Researcher: What surface does this nanobody cover on its target, a DUF4443 domain-containing protein from Thermofilum?

Target: MSTGSSKTYLSFLLFLYVSGGYVSRKTLSSELGLGEGVVRSHLRFLNERGLVRSVRAGNALTDSGRNGVRGLLEAMSAKRLGLAPAWELNAREAVYVLLHGYPPAENVVKLRDEAVREGADGAVIAVFDGGKFRLPPGGEDLCSYAPRLCGEVLGEAEEEDCLLVVFGERLGAAVKGLVGILLSEKAPWRPSLLESLELLLRS

Starting nanobody: QVQLVESGGGLVQAGGSLRLSCAASGSNISFDSMGWYRQAPGKQRELVAAILLNGIIKYADSVKGRFTLSRDNAKNTVYLQMNSLKPEDTAVYYCNVKSVRSYWGQGTQVTVSS

Modeller: It covers an exposed strand, Lys79 to Leu83, and the helices around it. One side offers Tyr17, Val18, Leu73 and the basic Arg66 and Arg70, and the other the acidic Glu152 and Glu156. Numbering is sequential along each chain, not an antibody scheme. The structures are computed, so every binding effect is a prediction rather than a measurement.

Researcher: Characterise the binding outcome of Val100Asp in the binder's CDR3.

Modeller: Predicted binding is greatly impaired. Val100 rests against target Tyr17, Val18 and Leu83 and pairs its backbone with Leu83. With aspartate, no reliable pose emerges, probably because burying a charge in this greasy patch is costly.

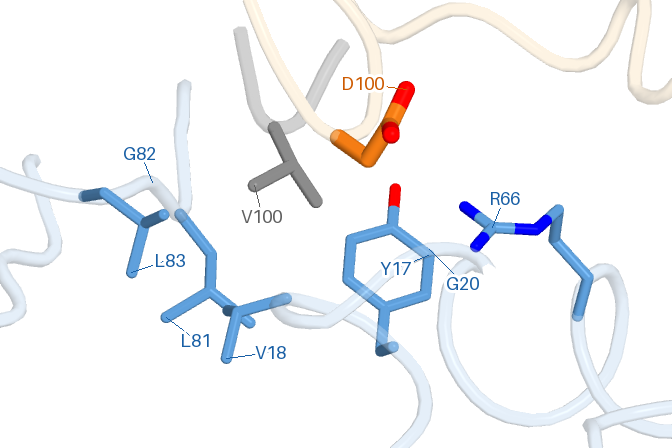
Val100Asp near target Tyr17, Val18 and Leu83, with the old side chain gray, the new one orange and target residues blue. Throughout, dashed lines are the polar contacts of just the one model drawn; the description keeps to bonds found in a majority of the models.

Researcher: Would Ser33Asn + Lys98Phe bind better or worse than the starting design?

Modeller: Better, as modelled, and it becomes the running best. In CDR1, Asn33 keeps serine's hydrogen bond to target Glu156 and adds one to the Lys79 backbone. In CDR3, Phe98 gives up a salt bridge with Glu156 but extends its packing from Arg80 to Leu81 and Gly82. Binder Leu53 also gains a backbone pairing with the strand. This design alone cannot apportion the credit.

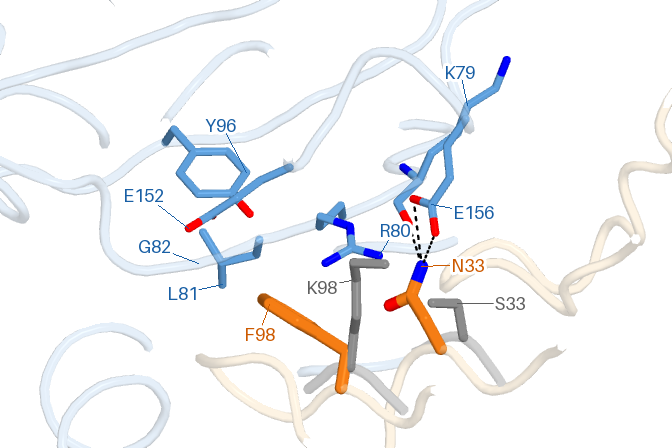
Ser33Asn + Lys98Phe beside target Lys79 to Gly82 and Glu156.

Researcher: How would binding shift with Leu53Lys in CDR2?

Modeller: It would likely weaken sharply. Leu53 nestles against target Leu73, Ala78, Lys79 and Arg80, while the lysine design finds no dependable placement. A positive charge presumably suits neither the hydrophobic contact nor its basic surroundings.

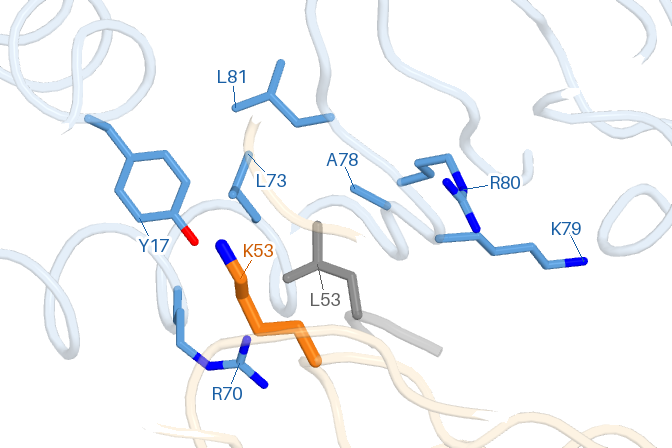
Leu53Lys laid onto the earlier pose, near target Arg70, Leu73 and Lys79.

Researcher: Asn33Gln + Leu53Arg: good or bad for binding?

Modeller: Bad, with a large predicted drop. The binder shifts, and Arg53 trades leucine's strand contacts for a place against the like-charged target Arg70. Gln33 bonds to Arg80 instead of Lys79 and Glu156. Repulsion would fit the lysine result, though either change may contribute.

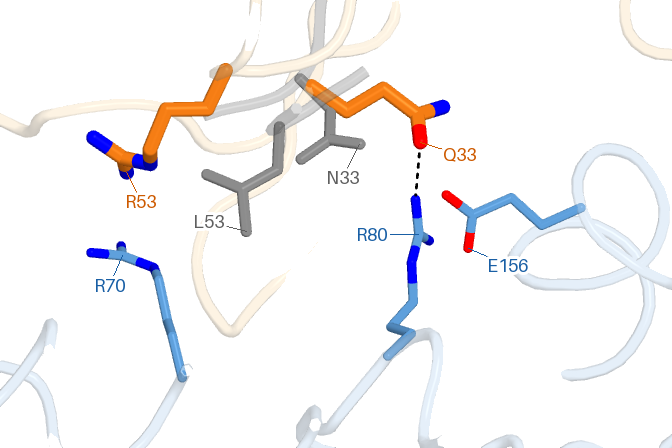
Asn33Gln + Leu53Arg near target Arg70, Arg80 and Glu156, with the old binder laid onto the new pose.

Researcher: Does Asn33Ser + Ala50Phe leave binding intact?

Modeller: No, predicted binding falls steeply. Ser33 holds no stable contact. Phe50, in CDR2, presses on target Glu156, which alanine only grazes, and binder Asn54 loses its hold on target Ser77 and Ala78. The ring may be pushing the loop away.

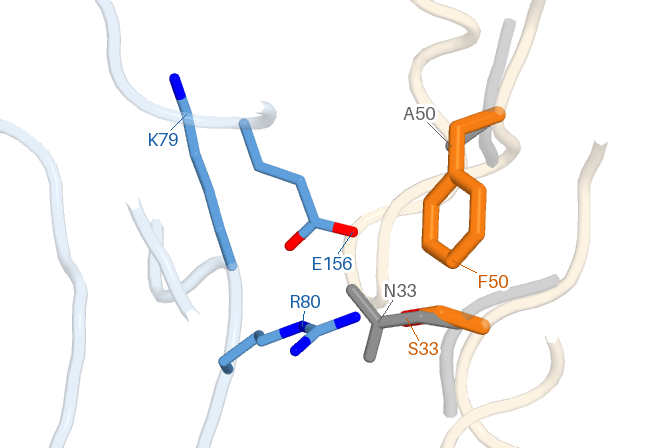
Asn33Ser + Ala50Phe near target Lys79, Arg80 and Glu156.

Researcher: Claim: Asn33Ser alone and the running best bind about equally. True or false?

Modeller: True, by prediction, and Asn33 stays. Serine hydrogen-bonds to target Arg80 and Glu156, perhaps offsetting the lost bond to Lys79 and some lost CDR2 contacts. This points to Phe50 as the previous design's problem, and to Phe98 as the main source of the earlier gain.

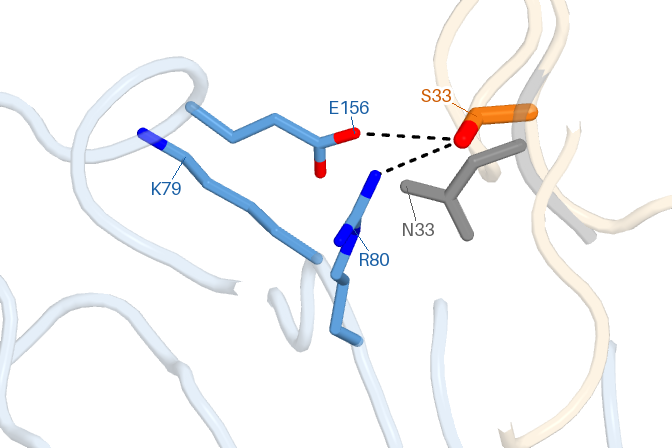
Asn33Ser beside target Lys79, Arg80 and Glu156.

Researcher: Characterise the outcome of Asp32Asn + Ala50Val.

Modeller: Modelled binding is severely impaired. Asp32, in CDR1, hydrogen-bonds to target Tyr17 and forms a salt bridge with Arg70. Asparagine removes that charge, while valine adds bulk near Glu156. No credible pose remains, and either change could be responsible.

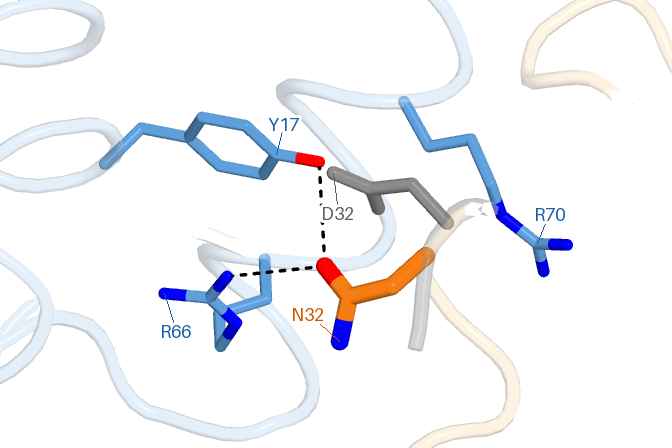
Asp32Asn near target Tyr17, Arg66 and Arg70.

Researcher: Would Asn33Asp + Phe98Tyr bind better or worse than the running best?

Modeller: Far worse, the prediction says, with no settled pose. Aspartate would put a negative charge where Asn33 bonds to the acidic target Glu156, and tyrosine adds a hydroxyl to a ring lying along the strand. Repulsion is plausible, but the two effects are not separated.

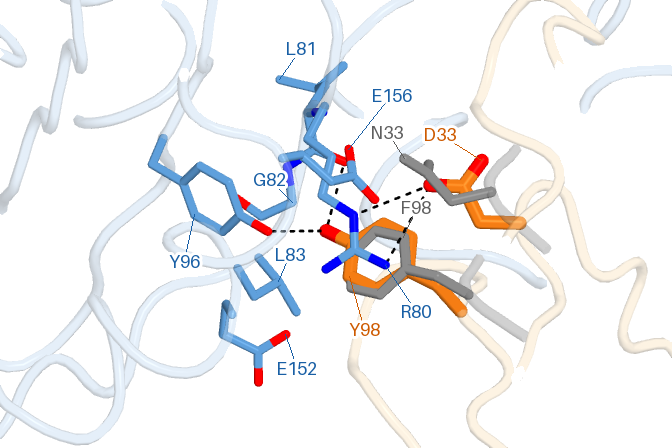
Asn33Asp + Phe98Tyr near target Arg80, Leu81, Gly82 and Glu156.

Researcher: How would binding shift with Leu53Met + Ser102Ile?

Modeller: It would probably weaken a great deal. Met53 keeps most of leucine's contacts, swapping target Ala78 for Leu81. In CDR3, Ile102 leans on Glu152, whereas serine only brushes Arg80. The pose moves and binder Asn54 loses its packing on Ser77 and Ala78, but the contacts hardly explain so large a drop.

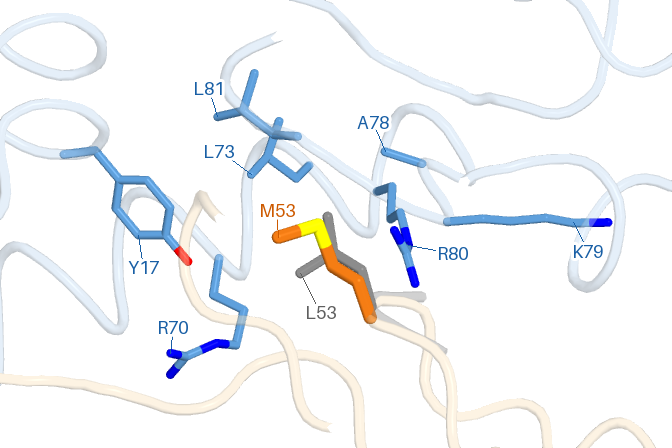
Leu53Met among target Leu73 and Ala78 to Leu81.

Researcher: Asp32Gly: good or bad for binding?

Modeller: Bad, as predicted binding drops heavily. Glycine cannot supply the bonds to target Tyr17 and Arg70, and the binder has no convincing pose. This single change suggests that the aspartate is an anchor, although added loop flexibility could also matter.

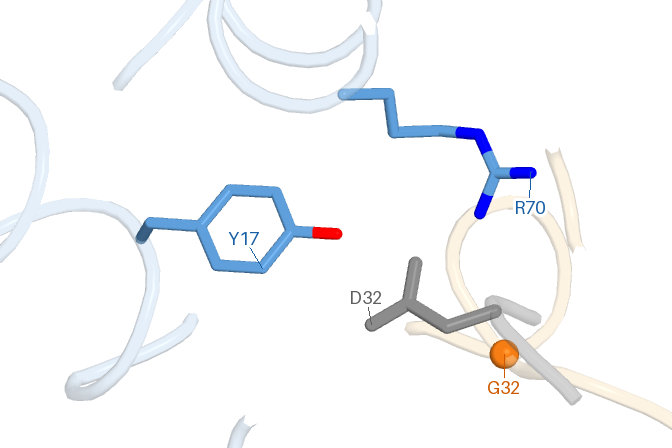
Asp32Gly laid onto the earlier pose, beside target Tyr17 and Arg70.

Researcher: Does Ser30Gly, in CDR1, leave binding intact?

Modeller: Yes, and it improves predicted binding, giving a new running best. Ser30 only skims target Arg66 and Arg70, and glycine only skims Arg70. The gain appears next door, where binder Ile29 now packs against Arg66 and bonds to Arg70 through its backbone. Glycine's freedom may let the loop settle closer.

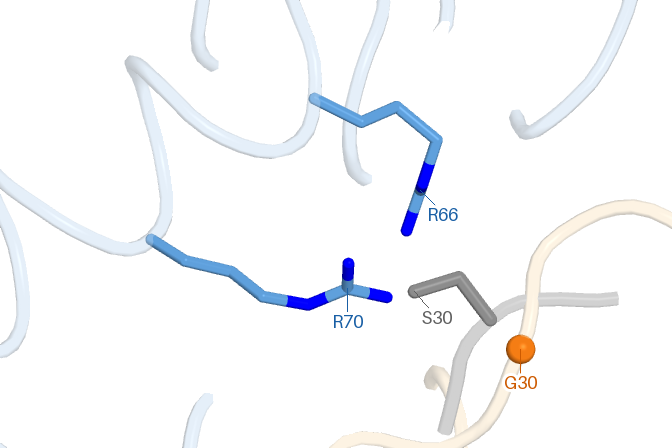
Ser30Gly beside target Arg66 and Arg70.

Researcher: Claim: Phe98Ile and the running best bind about equally. True or false?

Modeller: False, it is predicted to bind far worse. Isoleucine keeps target Arg80 but misses Leu81 and Gly82, and binder Val100 loses its backbone pairing with Leu83. A short, branched side chain seems to surrender the ring's reach while offering nothing in exchange.

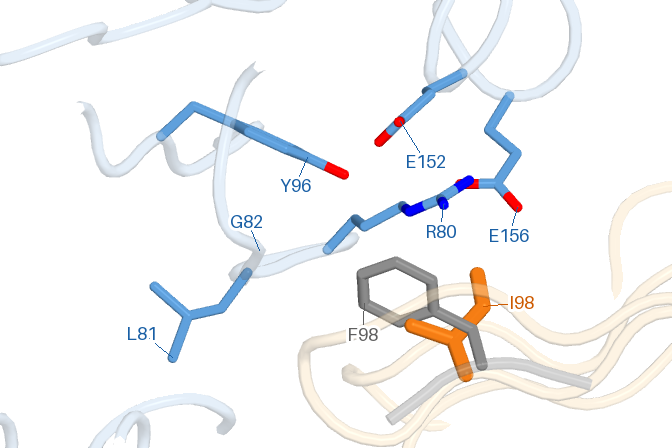
Phe98Ile beside target Arg80, Leu81 and Gly82.

Researcher: Characterise the outcome of Gly30Gln + Lys58Arg.

Modeller: Computed binding is much weaker. Gln30 hydrogen-bonds to target Arg70, but binder Ile29 loses its newly gained contacts. In CDR2, Arg58 keeps lysine's salt bridge with Glu158 and bonds to more of the neighbouring backbone, yet comes close to the positive Lys79. Either cost might outweigh the added bonds.

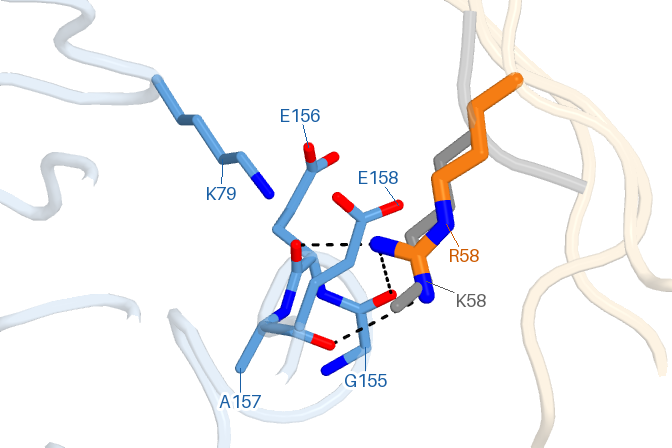
Lys58Arg near target Lys79 and Gly155 to Glu158.

Researcher: Would Gly30Pro + Asn33Arg bind better or worse than the running best?

Modeller: Much worse, as modelled, with no trustworthy pose. Proline would stiffen the loop near target Arg70, and arginine may be too big for asparagine's spot between Lys79 and Glu156. Neither explanation is isolated.

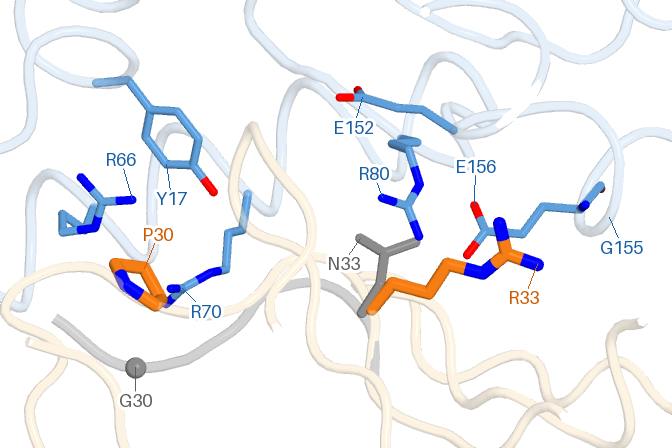
Gly30Pro + Asn33Arg laid onto the earlier pose, near target Arg70, Arg80 and Glu156.

Researcher: How would binding shift with Phe98Lys + Ser99Asn?

Modeller: It would probably strengthen, and this becomes the running best. The restored Lys98 gives up target Leu81 and Gly82 but still lies along Arg80, despite their like charges. It also forms a salt bridge with Glu156 and bonds to the Glu152 backbone. Asn99 bonds through its backbone to Arg80, whereas serine merely grazes Arg66. Lysine's merit may depend on its new neighbours, so the credit stays with the pair.

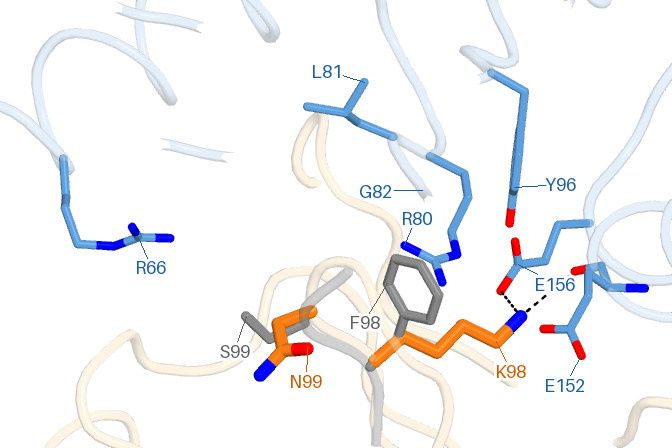
Phe98Lys + Ser99Asn near target Arg80, Glu152 and Glu156.

Researcher: Lys98Arg + Asn99Gln: good or bad for binding?

Modeller: Bad, with a steep predicted fall. Arg98 forms its salt bridge with target Glu152 instead of Glu156, and Gln99 rests on Arg66 without the bond to Arg80. Binder Ile29 and Lys58 also lose contacts. Both changes preserve the chemistry, which suggests that length and shape matter here.

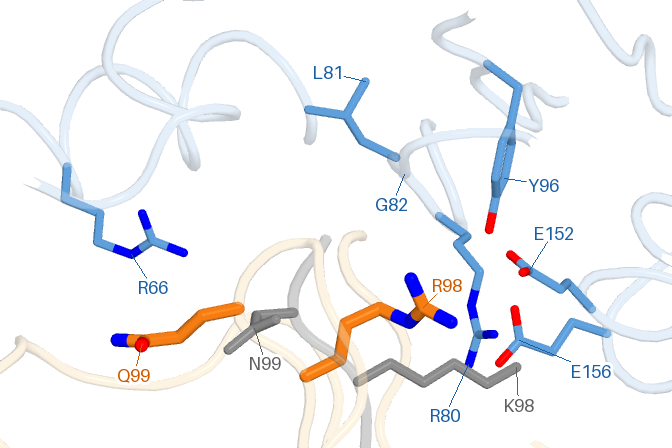
Lys98Arg + Asn99Gln near target Arg66, Arg80, Glu152 and Glu156.

Researcher: Does Leu53Pro + Ser102Glu leave binding intact?

Modeller: No, predicted binding is badly impaired, leaving no reliable pose. Proline lacks a backbone amide hydrogen and could disrupt Leu53's pairing with target Lys79. Glutamate would bring a negative charge near Glu152, which serine scarcely touches. Either could do the damage.

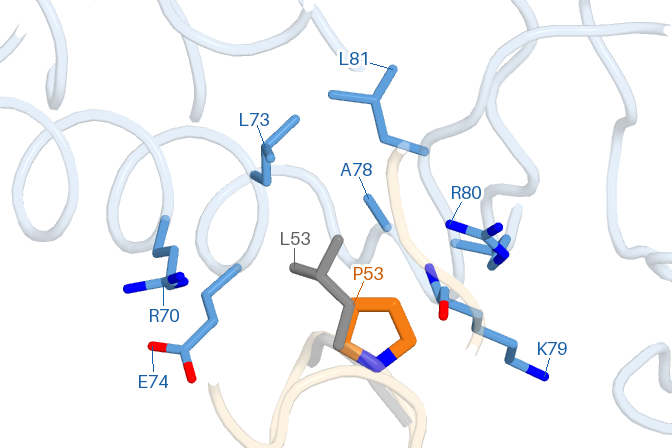
Leu53Pro laid onto the earlier pose, near target Leu73, Lys79 and Arg80.

Researcher: Which design is best overall?

Modeller: The one carrying Ser30Gly + Ser33Asn + Ser99Asn, with Lys98 back as it began. It is predicted to bind far better than the start, and its interface is modelled with confidence.

Final nanobody: QVQLVESGGGLVQAGGSLRLSCAASGSNIGFDNMGWYRQAPGKQRELVAAILLNGIIKYADSVKGRFTLSRDNAKNTVYLQMNSLKPEDTAVYYCNVKNVRSYWGQGTQVTVSS

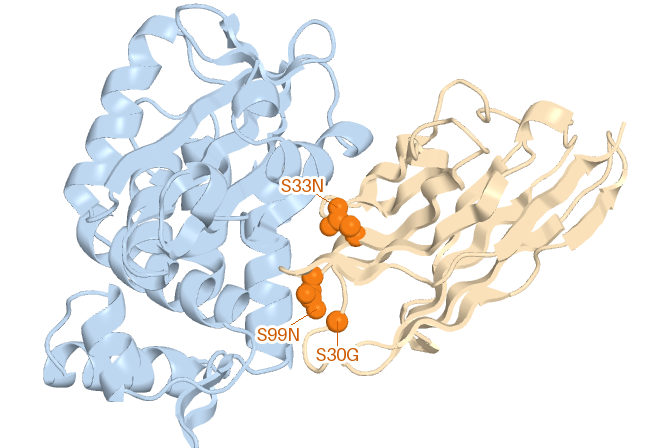
The final complex, with the target pale blue, the binder pale orange and side chains that differ from the start as orange spheres.

Researcher: What does this target want from a binder?

Modeller: The predictions favor backbone bonds along the exposed strand, from binder Asn54 to target Ala78, Leu53 to Lys79, Asn99 to Arg80 and Val100 to Leu83. Hydrophobic side chains support these, with Leu53 against target Leu73 and Val100 against Val18 and Leu83.

On the basic side, they favor the acidic binder Asp32 facing target Arg70 and Tyr17, and glycine at 30, which seems to let Ile29 engage. On the acidic side, they favor binder Lys58 near target Glu158, a small neutral polar residue at 33, and alanine at 50. Position 98 appears to need reach, whether from phenylalanine along the strand or, in the best design, lysine extending to Glu156 with Asn99 beside it.

They disfavor positive charge at binder position 53, negative charge at 100, loss of Asp32, bulk at 50 and isoleucine at 98. Prolines in the contacting loops and lysine-to-arginine changes also fare poorly, though each appears only alongside another change.